# Mutating an antibody Fv against a DUF4440 domain-containing protein

The surface this antibody covers on its target, a DUF4440 domain-containing protein, comprises a hairpin turn between two strands, the face of an N-terminal helix, and neighboring segments bearing acidic side chains.

Target sequence: MTSTEALTVPSAIREADRAVRAVIDAVCAAWAANDADAFVEPYAPDATVLLPGTFRHDREELRTAMAAAFAGPLKGSRALNEVQSVRFPGEDTALVICTRSVVLAGEDEPREESHALDSWVLSASDGAWWVRGFHGCPAHQA

Starting antibody: VH: QVQLVQSGAEVKKPGSSVKVSCKASGGTFNDDHIHWVRQAPGQGLEWIGRIETAYGITNYNQKFKGRATITADKSTSTAYMELSSLRSEDTAVYYCARFKLRRYGFTSYWGQGTLVTVSS VL: QIQLTQSPSSLSASVGDRVTITCSASSSVIPIYWYQQKPGKAPKAWIYYSEVLQSGVPSRFSGSGSGTDYTLTISSLQPEDFATYYCQQTNFPTTTFGGGTKVEIK

Folding the sequences together gives this model.
């Protein structure tokens, strides 16, 4: 490690954390816009999404599913995400735990049945952090 | 030791097309994203587009959509950028580039540049 | 597509001056990258993750900002710092460069 790298290591850790959190925020913003194309943009082409009873095998399958959802049951909805932890098990990998809930069109509060704990796997490449995997786990009432 | 070696300079007439090559060596081509960036004389950097070499998926600057075509050949570890309907304002140095981010590091790799001159 | 607007497009400064270059994004981007380019050369990566200096970059350089507004600062300009500086965002699916800021000797 060069002297410059040693002096900037804490800064790189903080900025990597912020960059990873920004990916989560971008996905959430795309949900609020009901924009399926924007929603999948941070996902790698081979990214997988697991939800109860549902497996989206890649980014294109996810895009198609989200487009249908935004034209139907999620039209006008927004997601409320709160990052609980960000961990870096390696230099190019991030693991994120979020809580999520959904506010449907015309409502002020999230539906209790929409509460979930989400696990995100991201990797760094091409100058950005990309979603490689997502697993949504429904939560019981607290 | 990642190296990006581009094809040589070209002189083209307005209305024609140019295809610039970028051969990658010293790393893996299959997990690369190859970008194309141009710089007209005395002007700034302008992103043209990129290709995900593993899947052949491309994204373009909207300004070039319809005129730029980016492809890759895994067997030769070479990416290509073709620009059609050339005009004098397309005169520029064209670069291929690769960006590699890590938690503790970032490296940009640039080809040597290919001068494309569009003149009658 | 995200647009990056750099200001100023050029500036003249004396050795020892403090120089500040701004990069404003049309929508939120995290992070921003900075490049230094000298005539006839490809750009060099200079600052990544908005504020982390590349190896070999002098400590007089710093980067800051978040969301839509970013700056590159040179605390005491040196003769070797006269160059053009570009910001870049690389958030999928596109990347963009700012228009550049040329720093010239006064």
């Amino acid at each position: 490690m060069t002297s410059t790298e040693a002096l900037t290591v804490p800064s790189a850790i903080r900025e990597a954390d912020r960059a990873v959190r920004a990916v989560i925020d971008a996905v959430c913003a795309a949900w609020a816009a009901n924009d399926a194309d924007a929603f999948v943009e941070p996902y790698a082409p081979d990214a997988t999404v697991l939800l109860p009873g549902t497996f989206r095998h890649d980014r294109e399958e996810l895009r198609t599913a989200m487009a249908a959802a935004f034209a139907g049951p999620l039209k006008g909805s927004r997601a409320l995400n709160e990052v609980q932890s960000v961990r870096f098990p390696g230099e190019d990998t991030a693991l994120v735990i979020c809580t999520r809930s959904v506010v449907l069109a015309g409502e002020d509060e999230p539906r209790e049945e929409s509460h979930a704990l989400d696990s995100w796997v991201l990797s760094a490449s091409d100058g950005a952090w990309w979603v490689r995997g997502f697993h949504g786990c429904p939560a019981h009432q607290a | 030791q990642v190296q990006l070696v581009q094809s040589g300079a070209e002189v083209k007439k307005p209305g024609s097309s140019v295809k610039v090559s970028c051969k990658a060596s010293g790393g893996t081509f299959n997990d690369d994203h190859i970008h194309w960036v141009r710089q007209a004389p005395g002007q700034g950097l302008e992103w043209i587009g990129r290709i995900e070499t593993a899947y052949g998926i491309t994204n373009y600057n909207q300004k070039f959509k319809g005129r730029a075509t980016i492809t890759a050949d895994k067997s030769t570890s070479t990416a290509y950028m073709e620009l059609s309907s050339l005009r004098s304002e397309d005169t520029a140095v064209y670069y291929c580039a690769r960006f590699k981010l890590r938690r503790y590091g970032f490296t940009s790799y640039w080809g040597q540049g290919t001068l494309v001159t569009v003149s009658s | 597509q995200i647009q990056l607007t750099q200001s100023p497009s050029s500036l003249s400064a004396s050795v020892g001056d403090r120089v500040t270059i701004t990069c404003s994004a049309s929508s939120s981007v995290i992070p921003i990258y900075w490049y230094q380019q000298k005539p006839g050369k490809a750009p060099k990566a200079w600052i990544y993750y908005s504020e982390v200096l590349q190896s070999g970059v002098p400590s007089r350089f710093s980067g800051s900002g978040s969301g839509t507004d970013y700056t590159l600062t040179i605390s005491s300009l040196q003769p070797e710092d006269f160059a053009t500086y570009y910001c870049q965002q690389t958030n999928f699916p596109t990347t963009t460069f700012g228009g550049g800021t040329k720093v010239e000797i006064k």

Every structure and outcome here is a prediction, and none comes from measurement. Antibody residues are labeled VH or VL, and numbering runs sequentially along each chain. Each variant is compared with the parent sequence, the best design up to that point.

Initially, VH H33, H35 and R50 surround target D126 in the turn, while CDR-H3 reaches target E91. VL Y49 lies against the helix, and CDR-L3 meets target E41.

## VL Y to E at position 33

With glutamate at this CDR-L1 position, predicted affinity decreases sharply. The tyrosine rests on target G127 and hydrogen-bonds to its backbone, whereas the variant cannot be placed reliably. Losing the ring and bringing negative charge toward an acidic turn may both contribute.

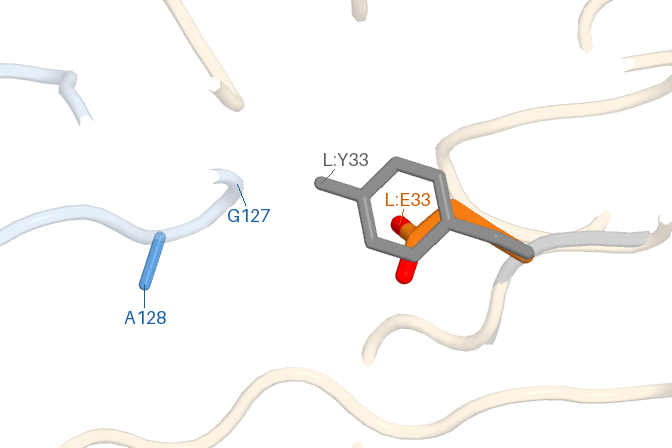
VL Y to E at position 33, overlaid on the parent's pose near target G127 and A128, with the old side chain gray, the new one orange and the target blue. Dashes in these pictures mark polar contacts in a single prediction; the discussion ignores those that don't recur across predictions.

## VL P to Y at position 31

Tyrosine in place of this CDR-L1 proline is disfavored by the calculation. Proline sits against target A19, and no dependable binding geometry emerges without it. The larger ring may crowd the helix, or the loop may need proline's rigidity.

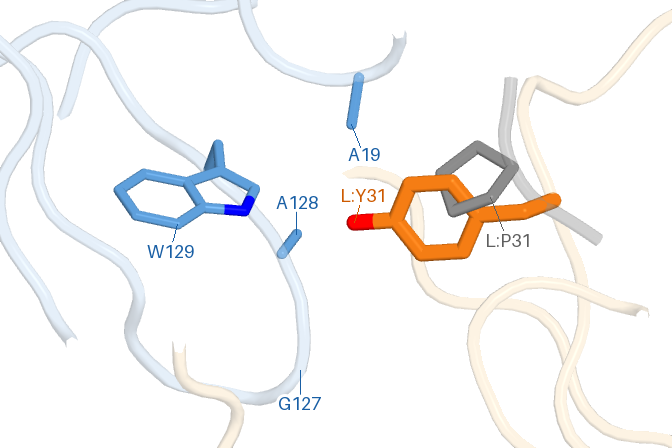
VL P to Y at position 31, with target A19, G127, A128 and W129.

## VH H to F at position 33 and VL F to Y at position 92

Together, these mutations are predicted to stabilize the complex, and both enter the parent sequence. In CDR-H1, phenylalanine gives up histidine's hydrogen bond to target D126 but still lies against D126 and W130. In CDR-L3, tyrosine keeps contact with target E41 and W130 and adds a hydrogen bond to R59. Either a less polar ring or the added hydroxyl could explain the gain.

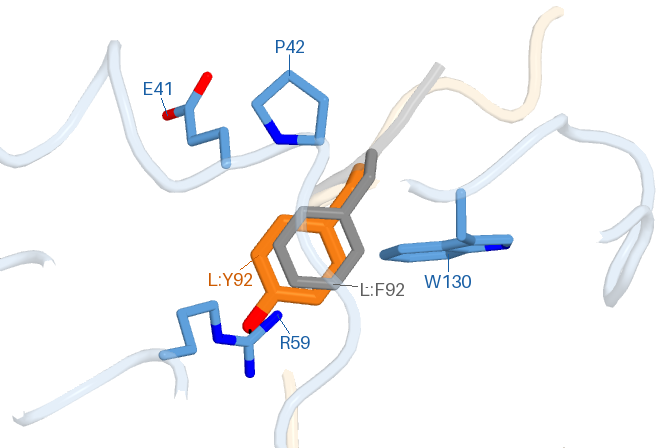
VL F to Y at position 92, with target E41, P42, R59 and W130.

## VH F to L at position 33 and VL Y to L at position 49

Predicted binding is much weaker with the two leucines, and the variant's placement is uncertain. In the parent, VH F33 covers target D126 and W130, while VL Y49 in CDR-L2 spans target E15, A16 and A19 and hydrogen-bonds to W129. Leucine offers neither a flat face nor a hydroxyl, though this pair cannot show which loss matters more.

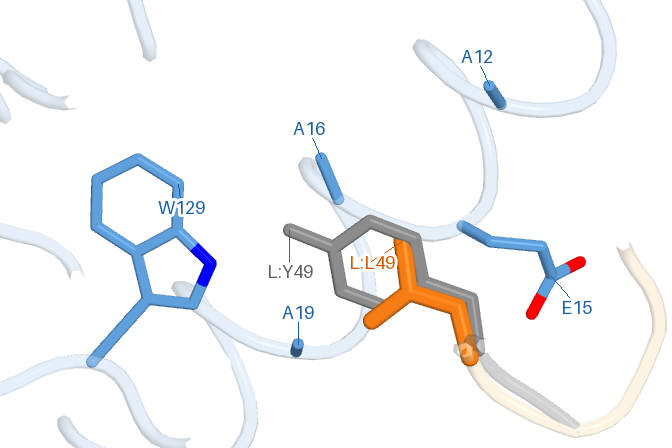
VL Y to L at position 49, overlaid on the parent's pose near target E15, A16, A19 and W129.

## VH F to M at position 99

Methionine at this CDR-H3 position is computed to be highly unfavorable and yields no convincing complex. The phenylalanine only grazes target D126 and G127, so direct contacts do not explain the loss. Its ring may support the loop's shape.

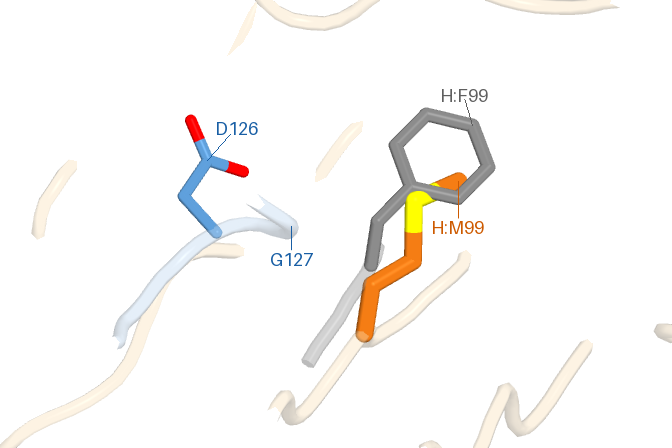
VH F to M at position 99, with target D126 and G127.

## VH F to W at position 106

The calculation strongly disfavors tryptophan here, near the other end of CDR-H3. Phenylalanine makes only glancing contact with target G127, yet the variant has no trustworthy bound arrangement. The bulkier ring perhaps disturbs packing within the antibody.

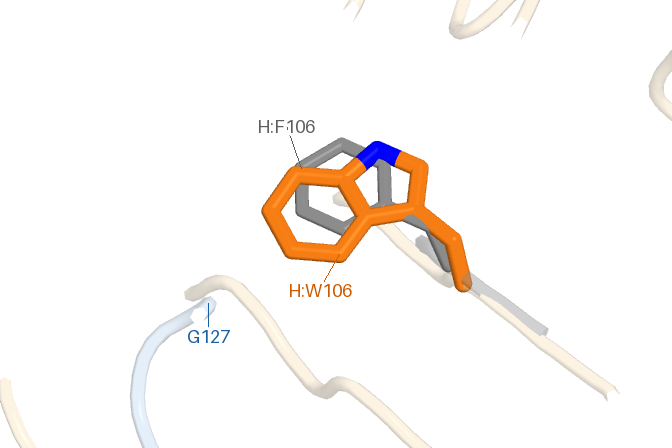
VH F to W at position 106, with target G127.

## VH F to D at position 33

Aspartate is predicted to destabilize the complex severely, leaving its geometry unresolved. The mutation removes the ring lying on target D126 and W130, and probably puts a carboxylate where D126 would repel it.

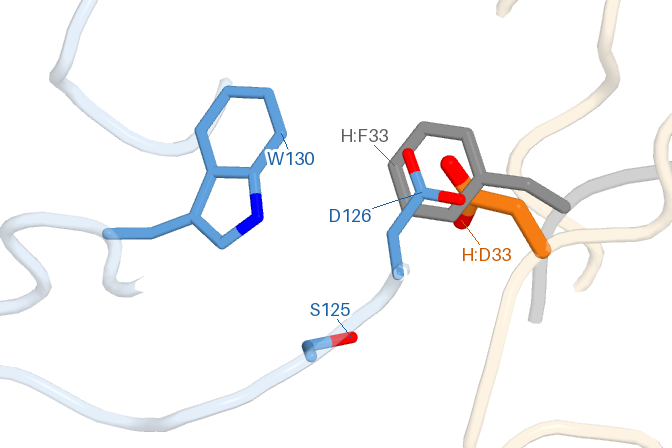
VH F to D at position 33, with target S125, D126 and W130.

## VH R to K at position 50 and VL V to T at position 52

Predicted affinity decreases with this conservative pair. Lysine in CDR-H2 preserves the salt bridge to target D126. Threonine in CDR-L2 touches target T8 and A12 where valine touches S11 and A12, and contact with target A19 passes from VL P31 to VL I30. These small shifts do not single out a cause.

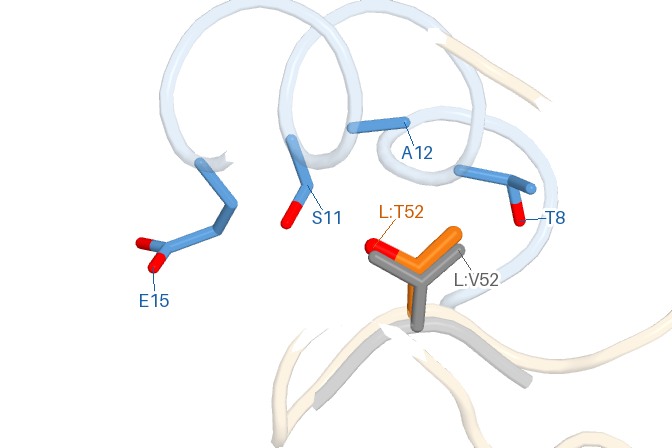
VL V to T at position 52, with target T8, S11, A12 and E15.

## VH Y to S at position 104

Serine in CDR-H3 makes predicted binding much stronger and is carried forward. Tyrosine leans on target V9 and E91 and hydrogen-bonds to E91. Serine hydrogen-bonds to that glutamate through both backbone and side chain, and VH R103 gains a salt bridge to it, although VH L101 loses contact with target A124. The smaller residue plausibly lets the loop settle around the carboxylate.

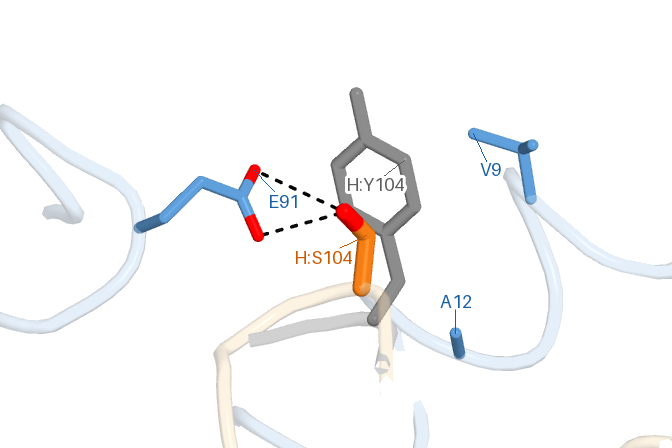
VH Y to S at position 104, with target V9, A12 and E91.

## VL P to R at position 93

Arginine in CDR-L3 is favored by the calculation and joins the parent sequence. Like proline it rests against target E41, but it also forms a salt bridge there, the likely source of the gain. Meanwhile, VL Y92 picks up contact with target W129, and VL T90 loses its hydrogen bond to the target G127 backbone.

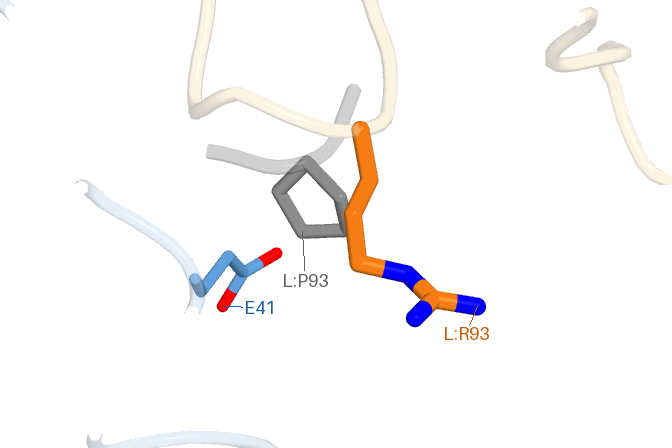
VL P to R at position 93, with target E41.

## VH F to L at position 33

On its own, this leucine weakens predicted binding. It touches target D126 and W130 just as phenylalanine does, and VH F99 and L101 even gain contacts, so the pattern of contacts does not explain the result. A flat ring may simply fit this surface better than a branched chain.

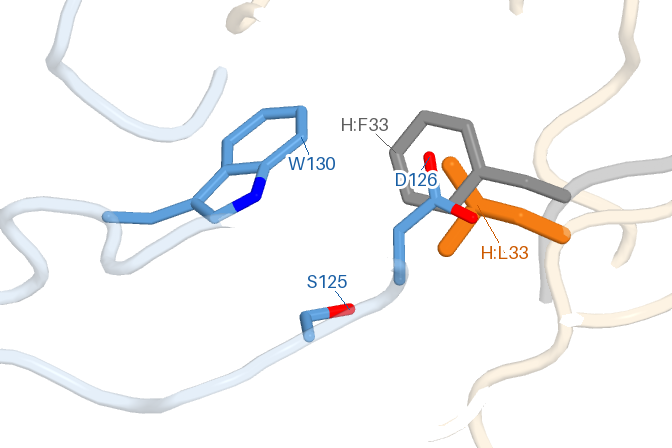
VH F to L at position 33, with target S125, D126 and W130.

## VH F to R at position 33

Arginine here is computed to be unfavorable. It retains contact with target D126 and W130, adding a salt bridge to D126 and a hydrogen bond to S125. However, it also approaches the positive target R132, and contacts shift elsewhere, with VH R103 and VL Y92 no longer resting on target W129. Repulsion and rearrangement may outweigh the new bonds.

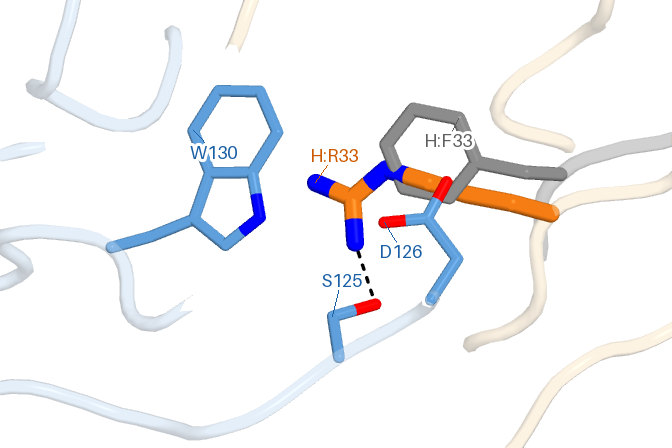
VH F to R at position 33, with target S125, D126 and W130.

## VL Y to N at position 49

Predicted affinity decreases greatly with asparagine. The short side chain merely brushes target E15 and A16, losing tyrosine's contact with A19 and hydrogen bond to W129. The backbone hydrogen bond between VH L101 and target D126 also disappears. Tyrosine appears to bridge helix and hairpin, which would also fit the result of the double leucine variant.

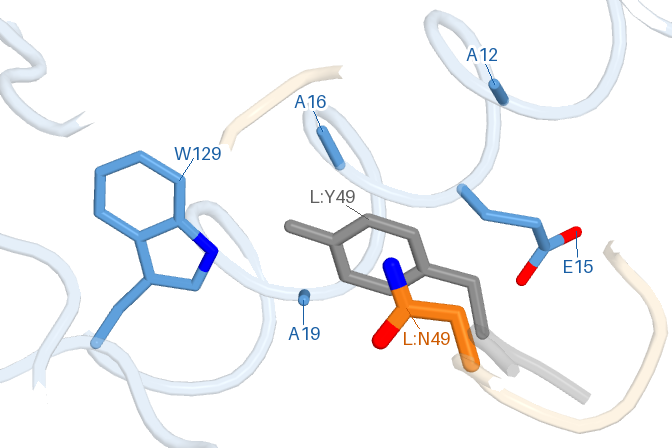
VL Y to N at position 49, with target E15, A16, A19 and W129.

## VL E to S at position 51

Serine at this CDR-L2 position leaves predicted binding essentially unchanged, so the parent sequence stays. A hydrogen bond to target E15 replaces the close approach of two negative charges. Solvent may already screen that repulsion, leaving little to gain.

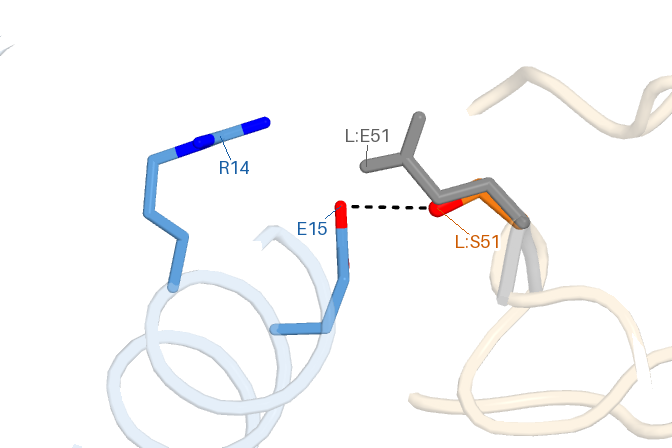
VL E to S at position 51, with target R14 and E15.

## VH K to V at position 100

Valine in CDR-H3 is predicted to destabilize the complex. Lysine only skims target D126, and valine makes no consistent target contact. Next door, VH L101 gains contact with target A124 but loses its backbone hydrogen bond to D126, suggesting that the branched residue shifts the loop.

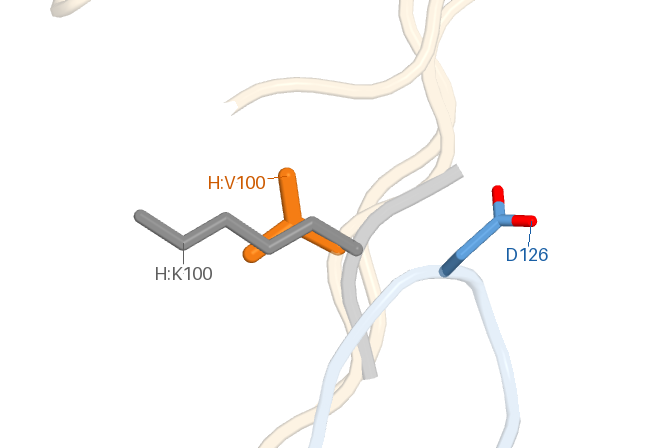
VH K to V at position 100, with target D126.

## VL E to K at position 51

Reversing the charge is computed to be about neutral, and glutamate is retained. Lysine touches target P10 and E15 but comes near R18, exchanging one like-charge neighbor for another. This mixed patch seems to have little charge preference.

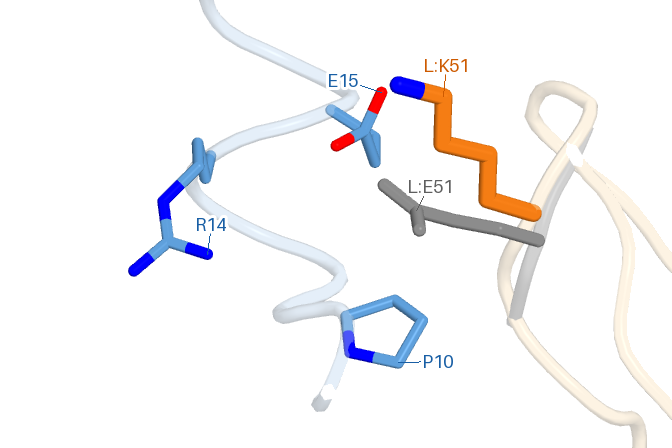
VL E to K at position 51, with target P10, R14 and E15.

## VL Y to R at position 92

Predicted affinity hardly moves, and tyrosine stays. Both residues lie against target E41, P42 and W130 and hydrogen-bond to the W129 backbone. Arginine adds hydrogen bonds and a salt bridge to E41, but VL R93 loses its own bridge there, so the two arginines may compete for one carboxylate.

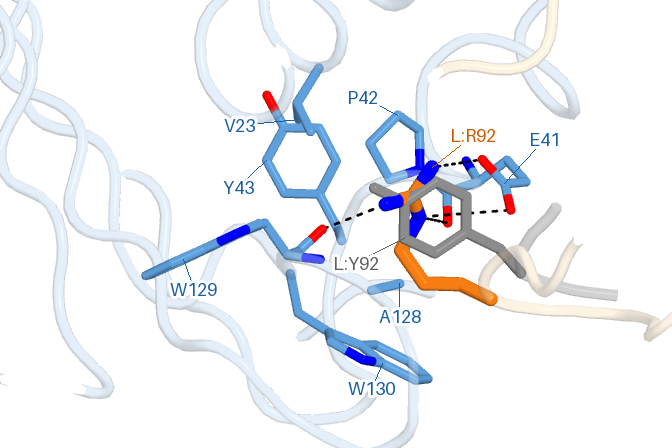
VL Y to R at position 92, with target E41, P42, W129 and W130.

## What this target wants from a binder

The best design combines VH H to F at position 33, VH Y to S at position 104, VL F to Y at position 92 and VL P to R at position 93. Its predicted binding is much stronger than the starting antibody's, and its interface is modelled with confidence.

Final antibody: VH: QVQLVQSGAEVKKPGSSVKVSCKASGGTFNDDFIHWVRQAPGQGLEWIGRIETAYGITNYNQKFKGRATITADKSTSTAYMELSSLRSEDTAVYYCARFKLRRSGFTSYWGQGTLVTVSS VL: QIQLTQSPSSLSASVGDRVTITCSASSSVIPIYWYQQKPGKAPKAWIYYSEVLQSGVPSRFSGSGSGTDYTLTISSLQPEDFATYYCQQTNYRTTTFGGGTKVEIK

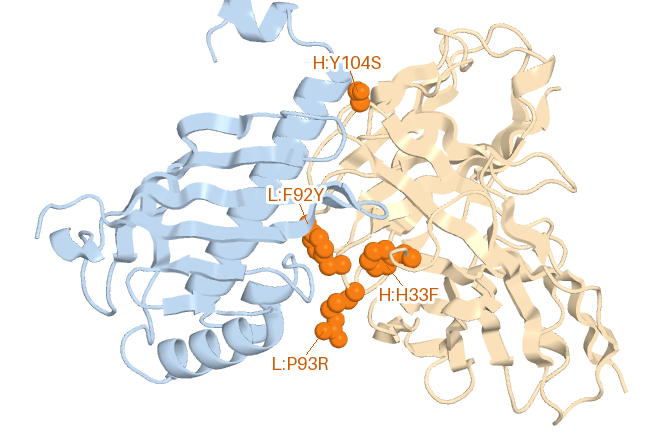
The whole final complex, with the target pale blue, the antibody pale orange and the mutated side chains as orange spheres.

The predictions favor enclosing the target's hairpin with aromatic rings at VH 33 and VL 33, while VH H35 and R50 engage target D126. They also favor tyrosine at VL 49, spanning the helix and reaching target W129. The target's glutamates are best met with well-placed donors and positive charges: VH R103 and a small VH S104 for E91, and VL R93 for E41. VL 92 accepts tyrosine or arginine, and VL 51 tolerates either charge or serine.

The calculation disfavors acidic residues beside the turn, leucine or arginine at VH 33, added bulk at VL 31 or VH 106, and the substitutions tried at VH 99 and 100, which may shape CDR-H3 despite scarcely touching the target.